# A nanobody against the strand face of a DUF4268 protein

The target is a DUF4268 domain-containing protein from Aquimarina algiphila, possibly just one domain of it: MDFWKKYNKTIKMKLEEIQKQIEEILKSKLNHLKVSLDDNLETGDFVISVWWNDSEIELTGNYEHNESFMGNKKDILNIYNNEILPFIKSK

The starting binder is a 113-residue nanobody: QVQLQESGGGLVQPGGSLRLSCAASGTIFKLSVMGWYRQAPGKERELVASIDSRDKTYYAESVEGRFTISRDNVKNTLYLQMNSLKPEDTAMYYCRDFIRKSWGQGTQVTVSS

The predicted pose of the binder on its target:
């Protein structure tokens, strides 16, 4: 892996930045979007969850749709490219 | 707000089994994303297993093949079947609702001879 690729991957693959990317891109496309992140720094396990509604009315704590991405940070590039990014593009 | 109550913990010998339950009240359970965490003395809480609204599951490497997460949307109950228990599985086990960021009070699992 060359220096430039490693540098970009390191910066790009922070879980908090992925959470914000999902929020920023989908905020204008989906109603009542909620994105959450649960992770453990010692083990690297994470859960990113996305909820939204078709309805314009917020259903406080009750969502119509969910998509979740679960795994370990050692696999984050694969999960991002093969699951998260396709999900974002499908909306 | 959701209320989460864990049960099913106890003292068990190495190689034994336990089934943990987490009863959820006051919410529509079937669209939830739920998980089990554990905390051993002196350590941070760590994810053990999670299950999403479509029953997709994830397991921490240390428990994969031994533990099974499941849920019953009629009873609004999350389960963790724990088989082939080891002393390192000794911890307080917590139920988590990821959408509401809620925790249960925990149930103690102790694995010792």
């Amino acid at each position: 892996m060359d220096f430039w690729k490693k540098y970009n991957k390191t910066i790009k693959m922070k879980l908090e930045e992925i959470q914000k990317q999902i929020e920023e891109i989908l905020k204008s496309k989906l109603n009542h979007l909620k994105v959450s992140l649960d992770d453990n720094l010692e083990t690297g396990d994470f859960v990113i969850s996305v909820w939204w509604n078709d309805s314009e009315i917020e259903l406080t704590g009750n969502y119509e749709h969910n998509e979740s991405f679960m795994g370990n940070k050692k696999d984050i590039l694969n999960i991002y490219n093969n699951e998260i990014l396709p999900f974002i593009k499908s909306k | 707000q959701v209320q989460l109550q864990e049960s099913g913990g106890g003292l068990v010998q190495p190689g034994g089994s336990l089934r943990l339950s987490c009863a959820a009240s006051g919410t529509i359970f079937k669209l939830s994303v739920m998980g089990w965490y554990r905390q051993a003395p002196g350590k941070e809480r760590e994810l053990v297993a999670s299950i999403d609204s479509r029953d997709k599951t994830y397991y921490a490497e240390s428990v994969e093949g031994r533990f099974t997460i499941s849920r019953d949307n009629v009873k609004n109950t999350l389960y963790l079947q724990m088989n082939s228990l080891k002393p390192e599985d000794t911890a307080m086990y917590y139920c988590r609702d990821f959408i509401r960021k809620s925790w249960g009070q925990g149930t103690q699992v102790t694995v010792s001879s």

Residues are numbered sequentially along each chain, not by an antibody scheme. The site lies mostly on the target's strands, where hydrophobic Val47, Trp51 and Met70 sit among polar residues such as Lys34, Asp38, Asp45 and Asn66. A loop carrying Gly61 to Tyr63 borders it. The binder meets this surface with all three CDR loops and some framework.

Every structure and outcome here is a model's prediction, unverified by experiment. Each mutant is compared with the template, the best design so far.

## CDR2 and the neighbouring loops

If Val33Leu and Ser53Asp are introduced, binding is predicted to weaken sharply. In the template, binder Val33 rests against target Trp51, and binder Ser53 hydrogen-bonds to target Asn66. The mutant has no reliable docked arrangement, so we cannot separate the added bulk from the added charge.

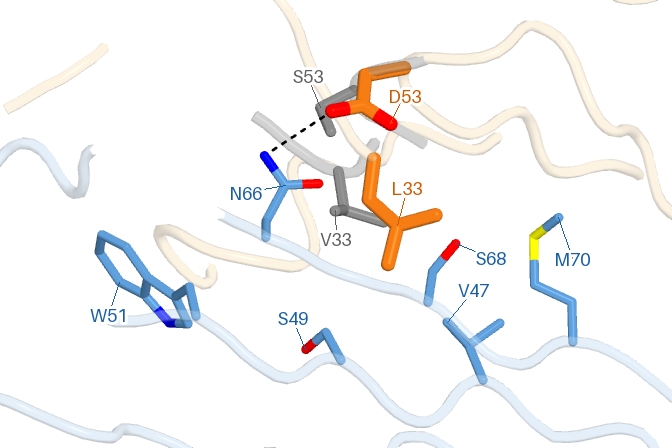
Val33Leu and Ser53Asp near target Trp51 and Asn66, with old side chains gray, new ones orange and target residues blue. Throughout, dashed lines are the polar contacts of just the one model drawn; only those that persist from model to model count as bonds in the text.

The Ser50Trp, Tyr58Thr mutant looks like a much worse binder in the model. Binder Ser50 only grazes target Val47 and Met70, while binder Tyr58 hydrogen-bonds to target Asp45 and the Gly71 backbone and lies against both, as well as Met70. No dependable complex emerges. Tryptophan may crowd the interface, and threonine lacks tyrosine's reach.

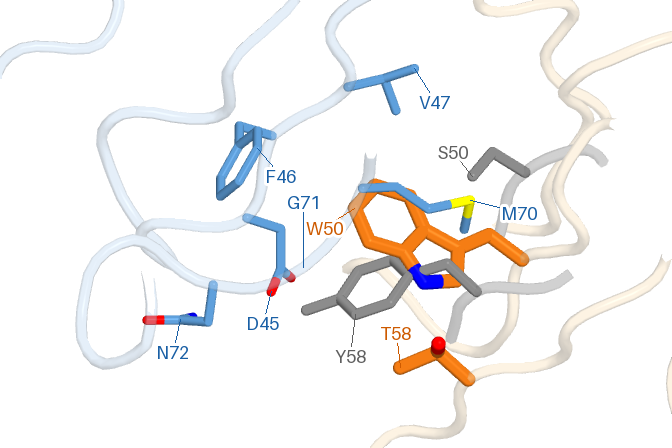
Ser50Trp and Tyr58Thr near target Asp45, Val47, Met70 and Gly71.

In this model, Ser53Thr with Ile99Val appears to leave the binder worse at binding. Binder Thr53 keeps the hydrogen bond to target Asn66. In CDR3, Val99 still touches target Trp51 but loses isoleucine's contact with Tyr63 and its backbone bond to Lys34. That suggests the shorter side chain is costly, though neither change is tested alone.

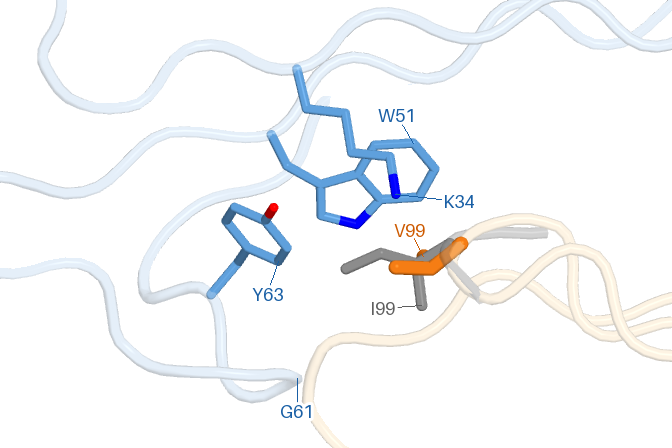
Ile99Val near target Lys34, Trp51 and Tyr63.

Predicted binding deteriorates after Ile28Ser and Arg96Asp. Binder position 28 loses its contact with target Asn62. Binder Arg96's salt bridge to target Asp38 gives way to two neighbouring negative charges, a plausible penalty that new contacts from binder Leu31 and Ser50 do not offset.

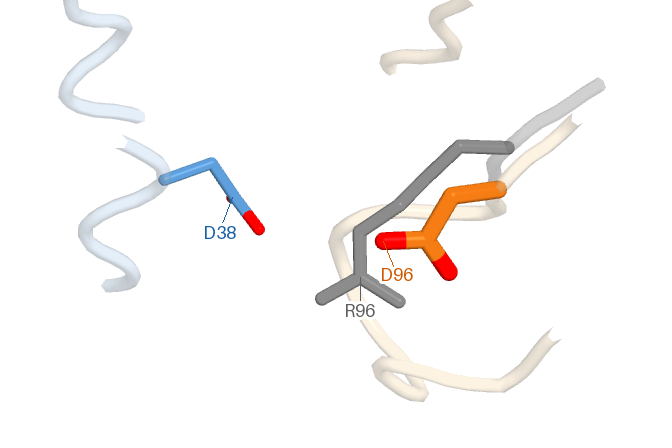
Arg96Asp beside target Asp38.

Ser53His alone brings a probable large impairment. Histidine keeps the hydrogen bond and packing with target Asn66, and the only loss is between binder Glu44 and target Glu42. These contacts do not explain so large a drop.

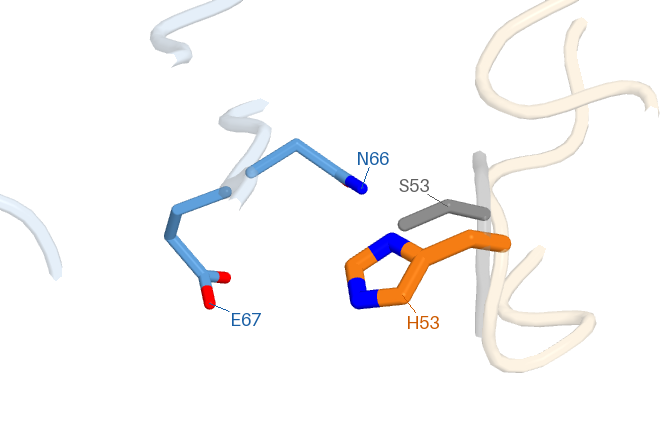
Ser53His near target Asn66 and Glu67.

If Asp52Lys and Ile99Val are introduced, binding is expected to weaken greatly. Binder Asp52 normally sits against target Ser68 and Met70, and the model cannot place this mutant with confidence. A long, positive lysine may fit poorly there, but the shortened position 99 clouds the comparison.

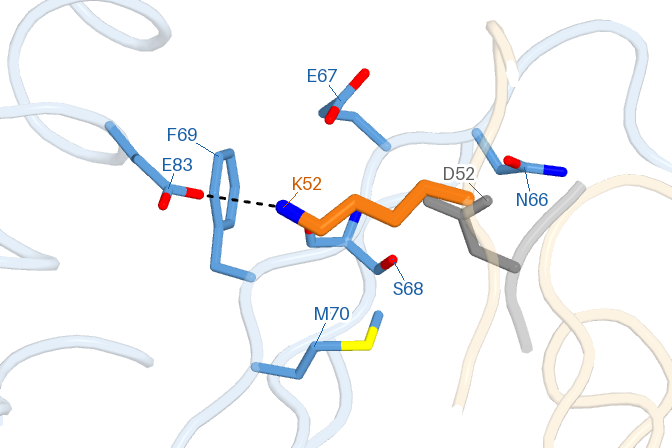
Asp52Lys near target Glu67, Ser68 and Met70.

The Asp52Thr, Ile99Val mutant also looks like a far worse binder, with no trustworthy predicted placement. Val99 still allowed docking when paired with Thr53, so suspicion falls on the loss of binder Asp52 from beside target Ser68 and Met70.

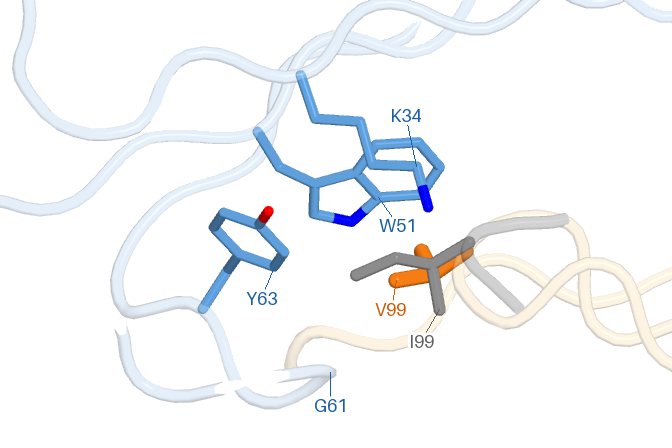
Ile99Val, laid onto the template's pose, near target Lys34, Trp51 and Tyr63.

## CDR3 and the flanks of the site

In this model, Phe98Trp appears to leave the binder much worse at binding. Both rings lie against target Asp38 and Val47, and only a framework contact, binder Glu46 with target Thr43, disappears. The fused ring may be too broad for this spot, although the contacts do not show why.

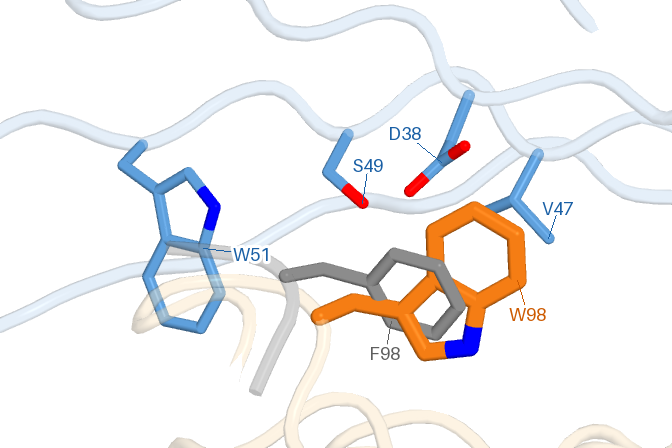
Phe98Trp near target Asp38, Val47 and Trp51.

Computed binding deteriorates steeply after Tyr58Val and Ile99Thr, and the docking becomes uncertain. Valine cannot make binder Tyr58's side-chain bond to target Asp45, and threonine offers less hydrophobic surface to target Trp51 and Tyr63. Either could be responsible.

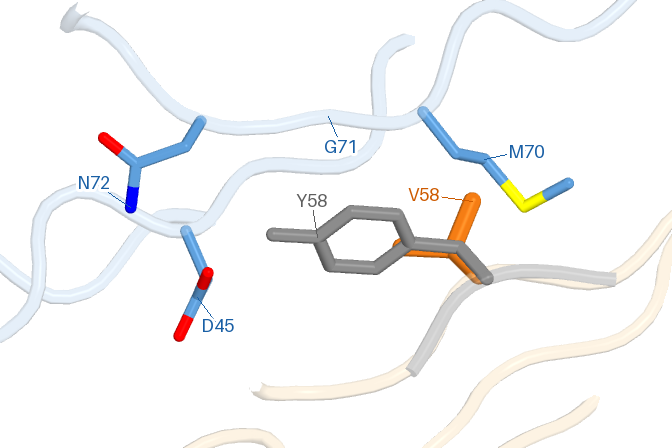
Tyr58Val, laid onto the template's pose, near target Asp45, Met70 and Gly71.

Leu31Val with Tyr58Phe is a probable major impairment. Binder position 31 trades contact with target Glu64 for contact with Tyr63 and a backbone bond to Trp51. Binder Phe58 retains the ring's packing but loses the hydrogen bonds to target Asp45 and Gly71. This hints that the hydroxyl matters, though Val31 may contribute.

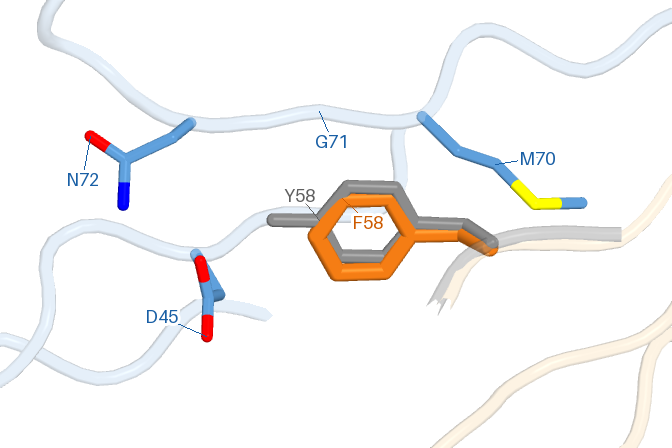
Tyr58Phe near target Asp45, Met70 and Gly71.

If Asp52Thr and Lys101Gly are introduced, binding is predicted to fall substantially, and no convincing complex forms. Binder Lys101 only brushes target Ser36 and Leu37, so little direct contact is at stake there. Replacing binder Asp52 is again the likelier cause, though glycine could loosen CDR3.

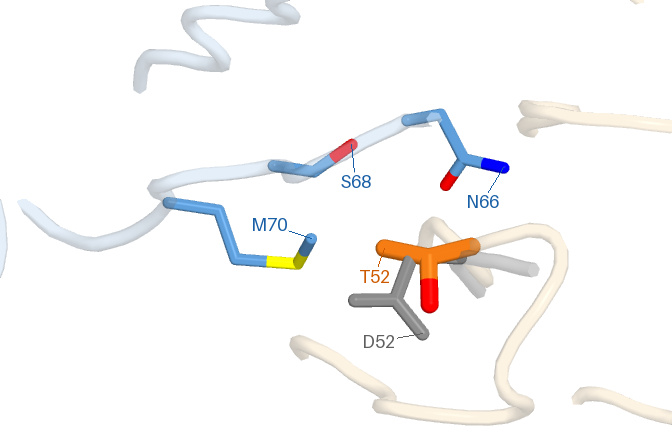
Asp52Thr near target Asn66, Ser68 and Met70.

## Around target Trp51

The Val33Asn, Ile99Phe mutant looks like a better binder in the model and becomes the template. Binder Asn33 preserves the contact with target Trp51 and adds hydrogen bonds to Ser49 and Asn66, which valine's side chain cannot make. Binder Phe99 keeps the backbone bond to target Lys34 and spreads over Lys34, Trp51, Leu59 and Gly61, leaving Tyr63. Binder Ser32 gains a bond to target Trp51, while binder Ile28 and Leu31 lose contact. Either change, or both, could supply the gain.

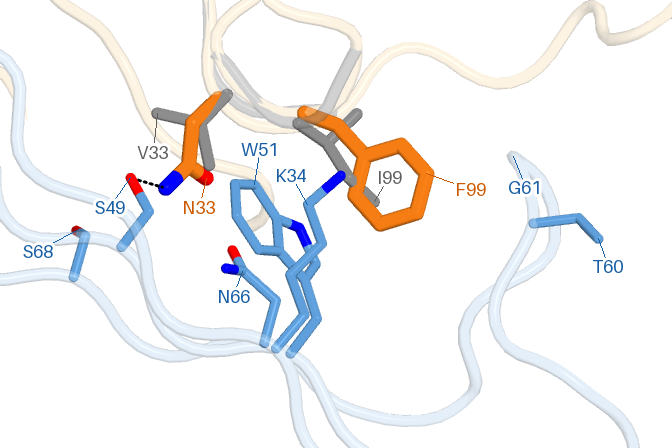
Ile99Phe and Val33Asn near target Lys34, Ser49, Trp51, Gly61 and Asn66.

In this model, Phe98Tyr appears to leave the binder better at binding, and it is carried forward. The ring touches target Asp38, Val47 and Trp51 both before and after, and binder Phe29 picks up target Asn62. A hydroxyl may suit these partly polar surroundings without tryptophan's breadth, but it shows no new hydrogen bond, so the cause is unclear.

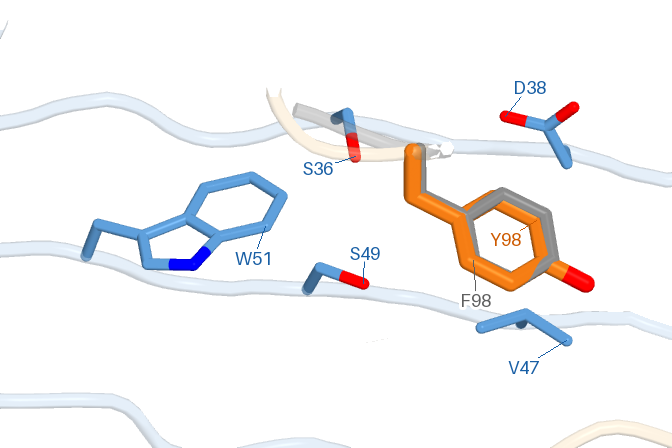
Phe98Tyr near target Ser36, Asp38, Val47 and Trp51.

Predicted binding deteriorates severely after Ser50Asp and Tyr58Ala, with no reliable docking. Alanine strips away the ring that covers target Asp45, Met70 and Gly71. Aspartate puts a charge beside hydrophobic target Val47 and Met70, which may be costly too.

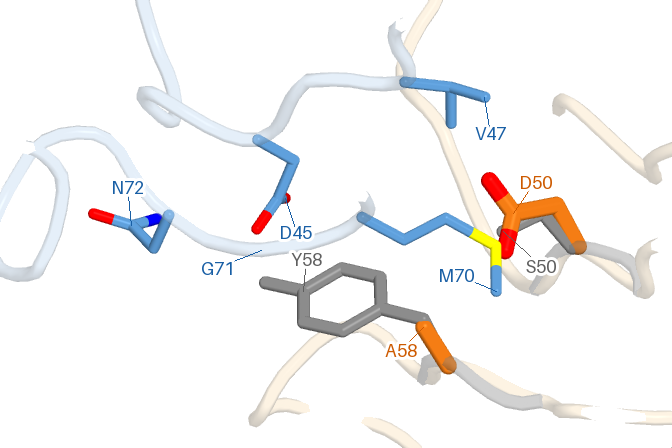
Tyr58Ala and Ser50Asp, laid onto the template's pose, near target Asp45, Val47 and Met70.

Ser32Asp with Phe99Tyr is a probable improvement, and this mutant becomes the template. Binder position 32 switches its hydrogen bond from target Trp51 to Tyr63. Binder Tyr99 holds on to target Lys34 and Trp51, shifts from Leu59 and Thr60 onto Gly61, Asn62 and Tyr63, and hydrogen-bonds to the Asn62 backbone. Binder Arg100 also regains a bond to the target Gly61 backbone. Fuller engagement of this loop plausibly helps, but the two changes share the credit.

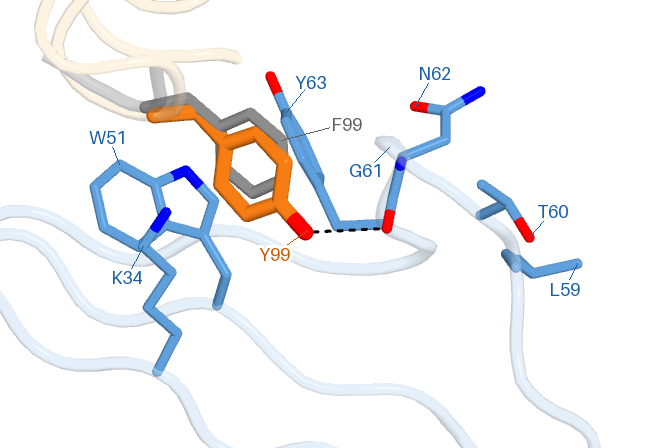
Phe99Tyr near target Lys34, Trp51 and the stretch from Leu59 to Tyr63.

## Between target Met70 and Asn66

If Ser50Gly is introduced, binding is expected to weaken. The faint contact with target Val47 goes, and binder Asn33 loses the hydrogen bond it now makes to target Trp51, although binder Tyr58 regains one to the Gly71 backbone. Serine may help shape the binding surface while hardly touching the target itself.

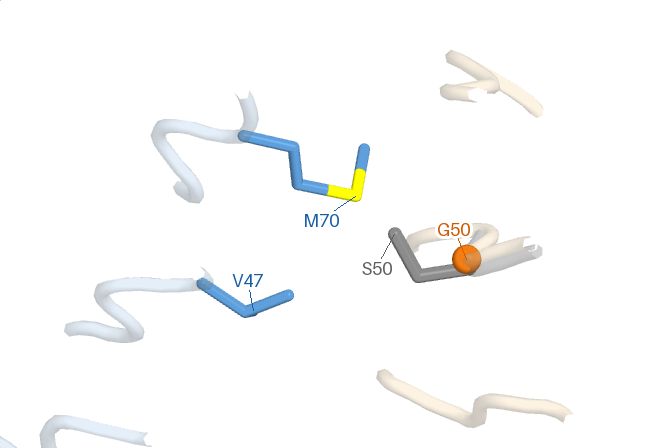
Ser50Gly near target Val47 and Met70.

The Tyr58Phe, Tyr99Leu mutant looks like a worse binder in the model. Binder Phe58 again lacks the bond to target Asp45. Binder Leu99 keeps target Lys34, Trp51 and Tyr63 but lets go of Gly61 and Asn62, and binder Asn33 loses its bonds to target Trp51 and Asn66. With both tyrosines gone, we cannot apportion the loss.

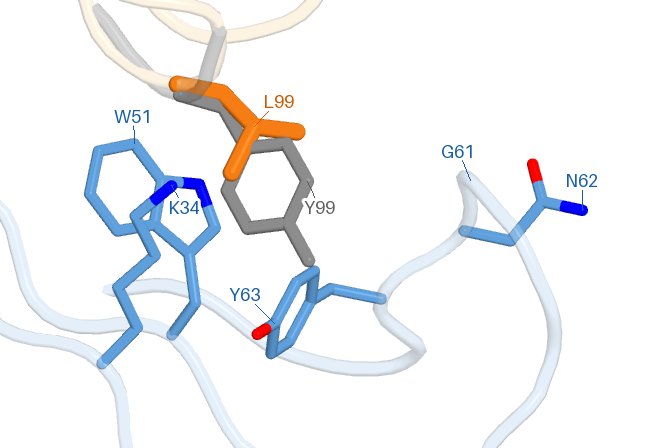
Tyr99Leu near target Lys34, Trp51, Gly61, Asn62 and Tyr63.

In this model, Asp52Asn appears to leave the binder worse at binding. Locally it seems attractive, since it removes a negative charge near target Glu67 and adds a hydrogen bond to Ser68. However, binder Asn33 loses its bond to target Trp51, and binder Ser53 loses its backbone bond to target Asn66. Aspartate may therefore help position its neighbours, which would also fit the lysine and threonine mutants.

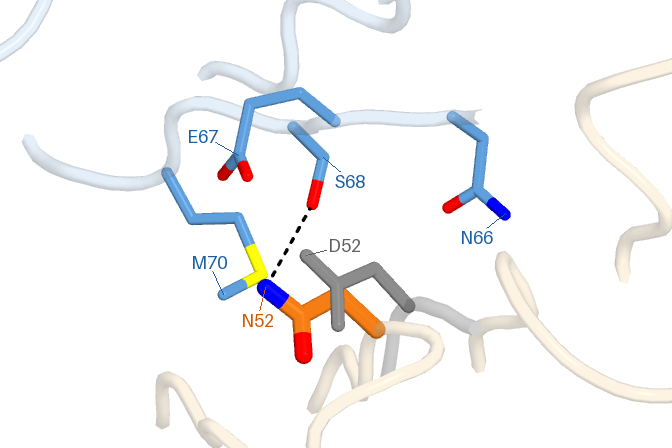
Asp52Asn near target Asn66, Glu67, Ser68 and Met70.

## The whole interface

The best design carries Ser32Asp, Val33Asn, Phe98Tyr and Ile99Tyr. It docks confidently and is predicted to bind far better than the starting nanobody: QVQLQESGGGLVQPGGSLRLSCAASGTIFKLDNMGWYRQAPGKERELVASIDSRDKTYYAESVEGRFTISRDNVKNTLYLQMNSLKPEDTAMYYCRDYYRKSWGQGTQVTVSS

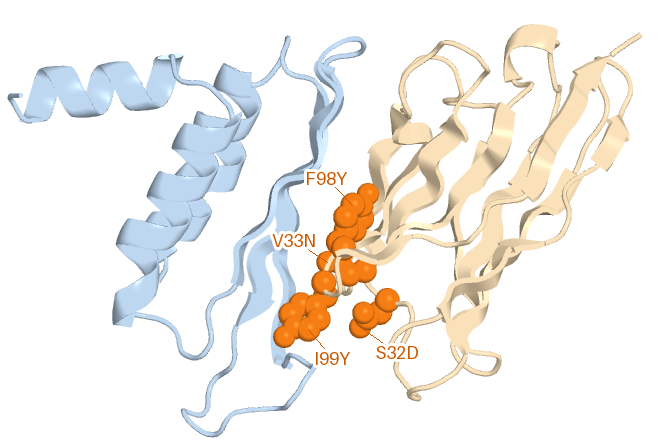
The final complex, with the target pale blue, the binder pale orange and side chains that differ from the start as orange spheres.

The predictions favor tyrosines at three binder positions: 58 over target Asp45, Met70 and Gly71; 98 against target Asp38, Val47 and Trp51; and 99 between target Lys34, Trp51 and the Gly61 to Tyr63 loop. They also favor hydrogen-bonding side chains in CDR1, with Asp32 facing target Tyr63 and Asn33 facing target Trp51 and Asn66. Of these, only Tyr98 is supported by a change made alone.

In CDR2, the predictions favor keeping Ser50, Asp52 and Ser53, since even modest single substitutions at each fare worse. The best design also keeps its salt bridges: binder Arg96 to target Asp38, binder Arg54 to target Glu67, binder Lys56 to target Glu67 and Glu83, and binder Glu61 to target Lys74. Only the first is probed, and only alongside another change.

On the binder, the model argues against histidine at 53 and tryptophan at 98. Paired changes also warn against a negative charge at 96, losing the ring or hydroxyl at 58, and shrinking position 99.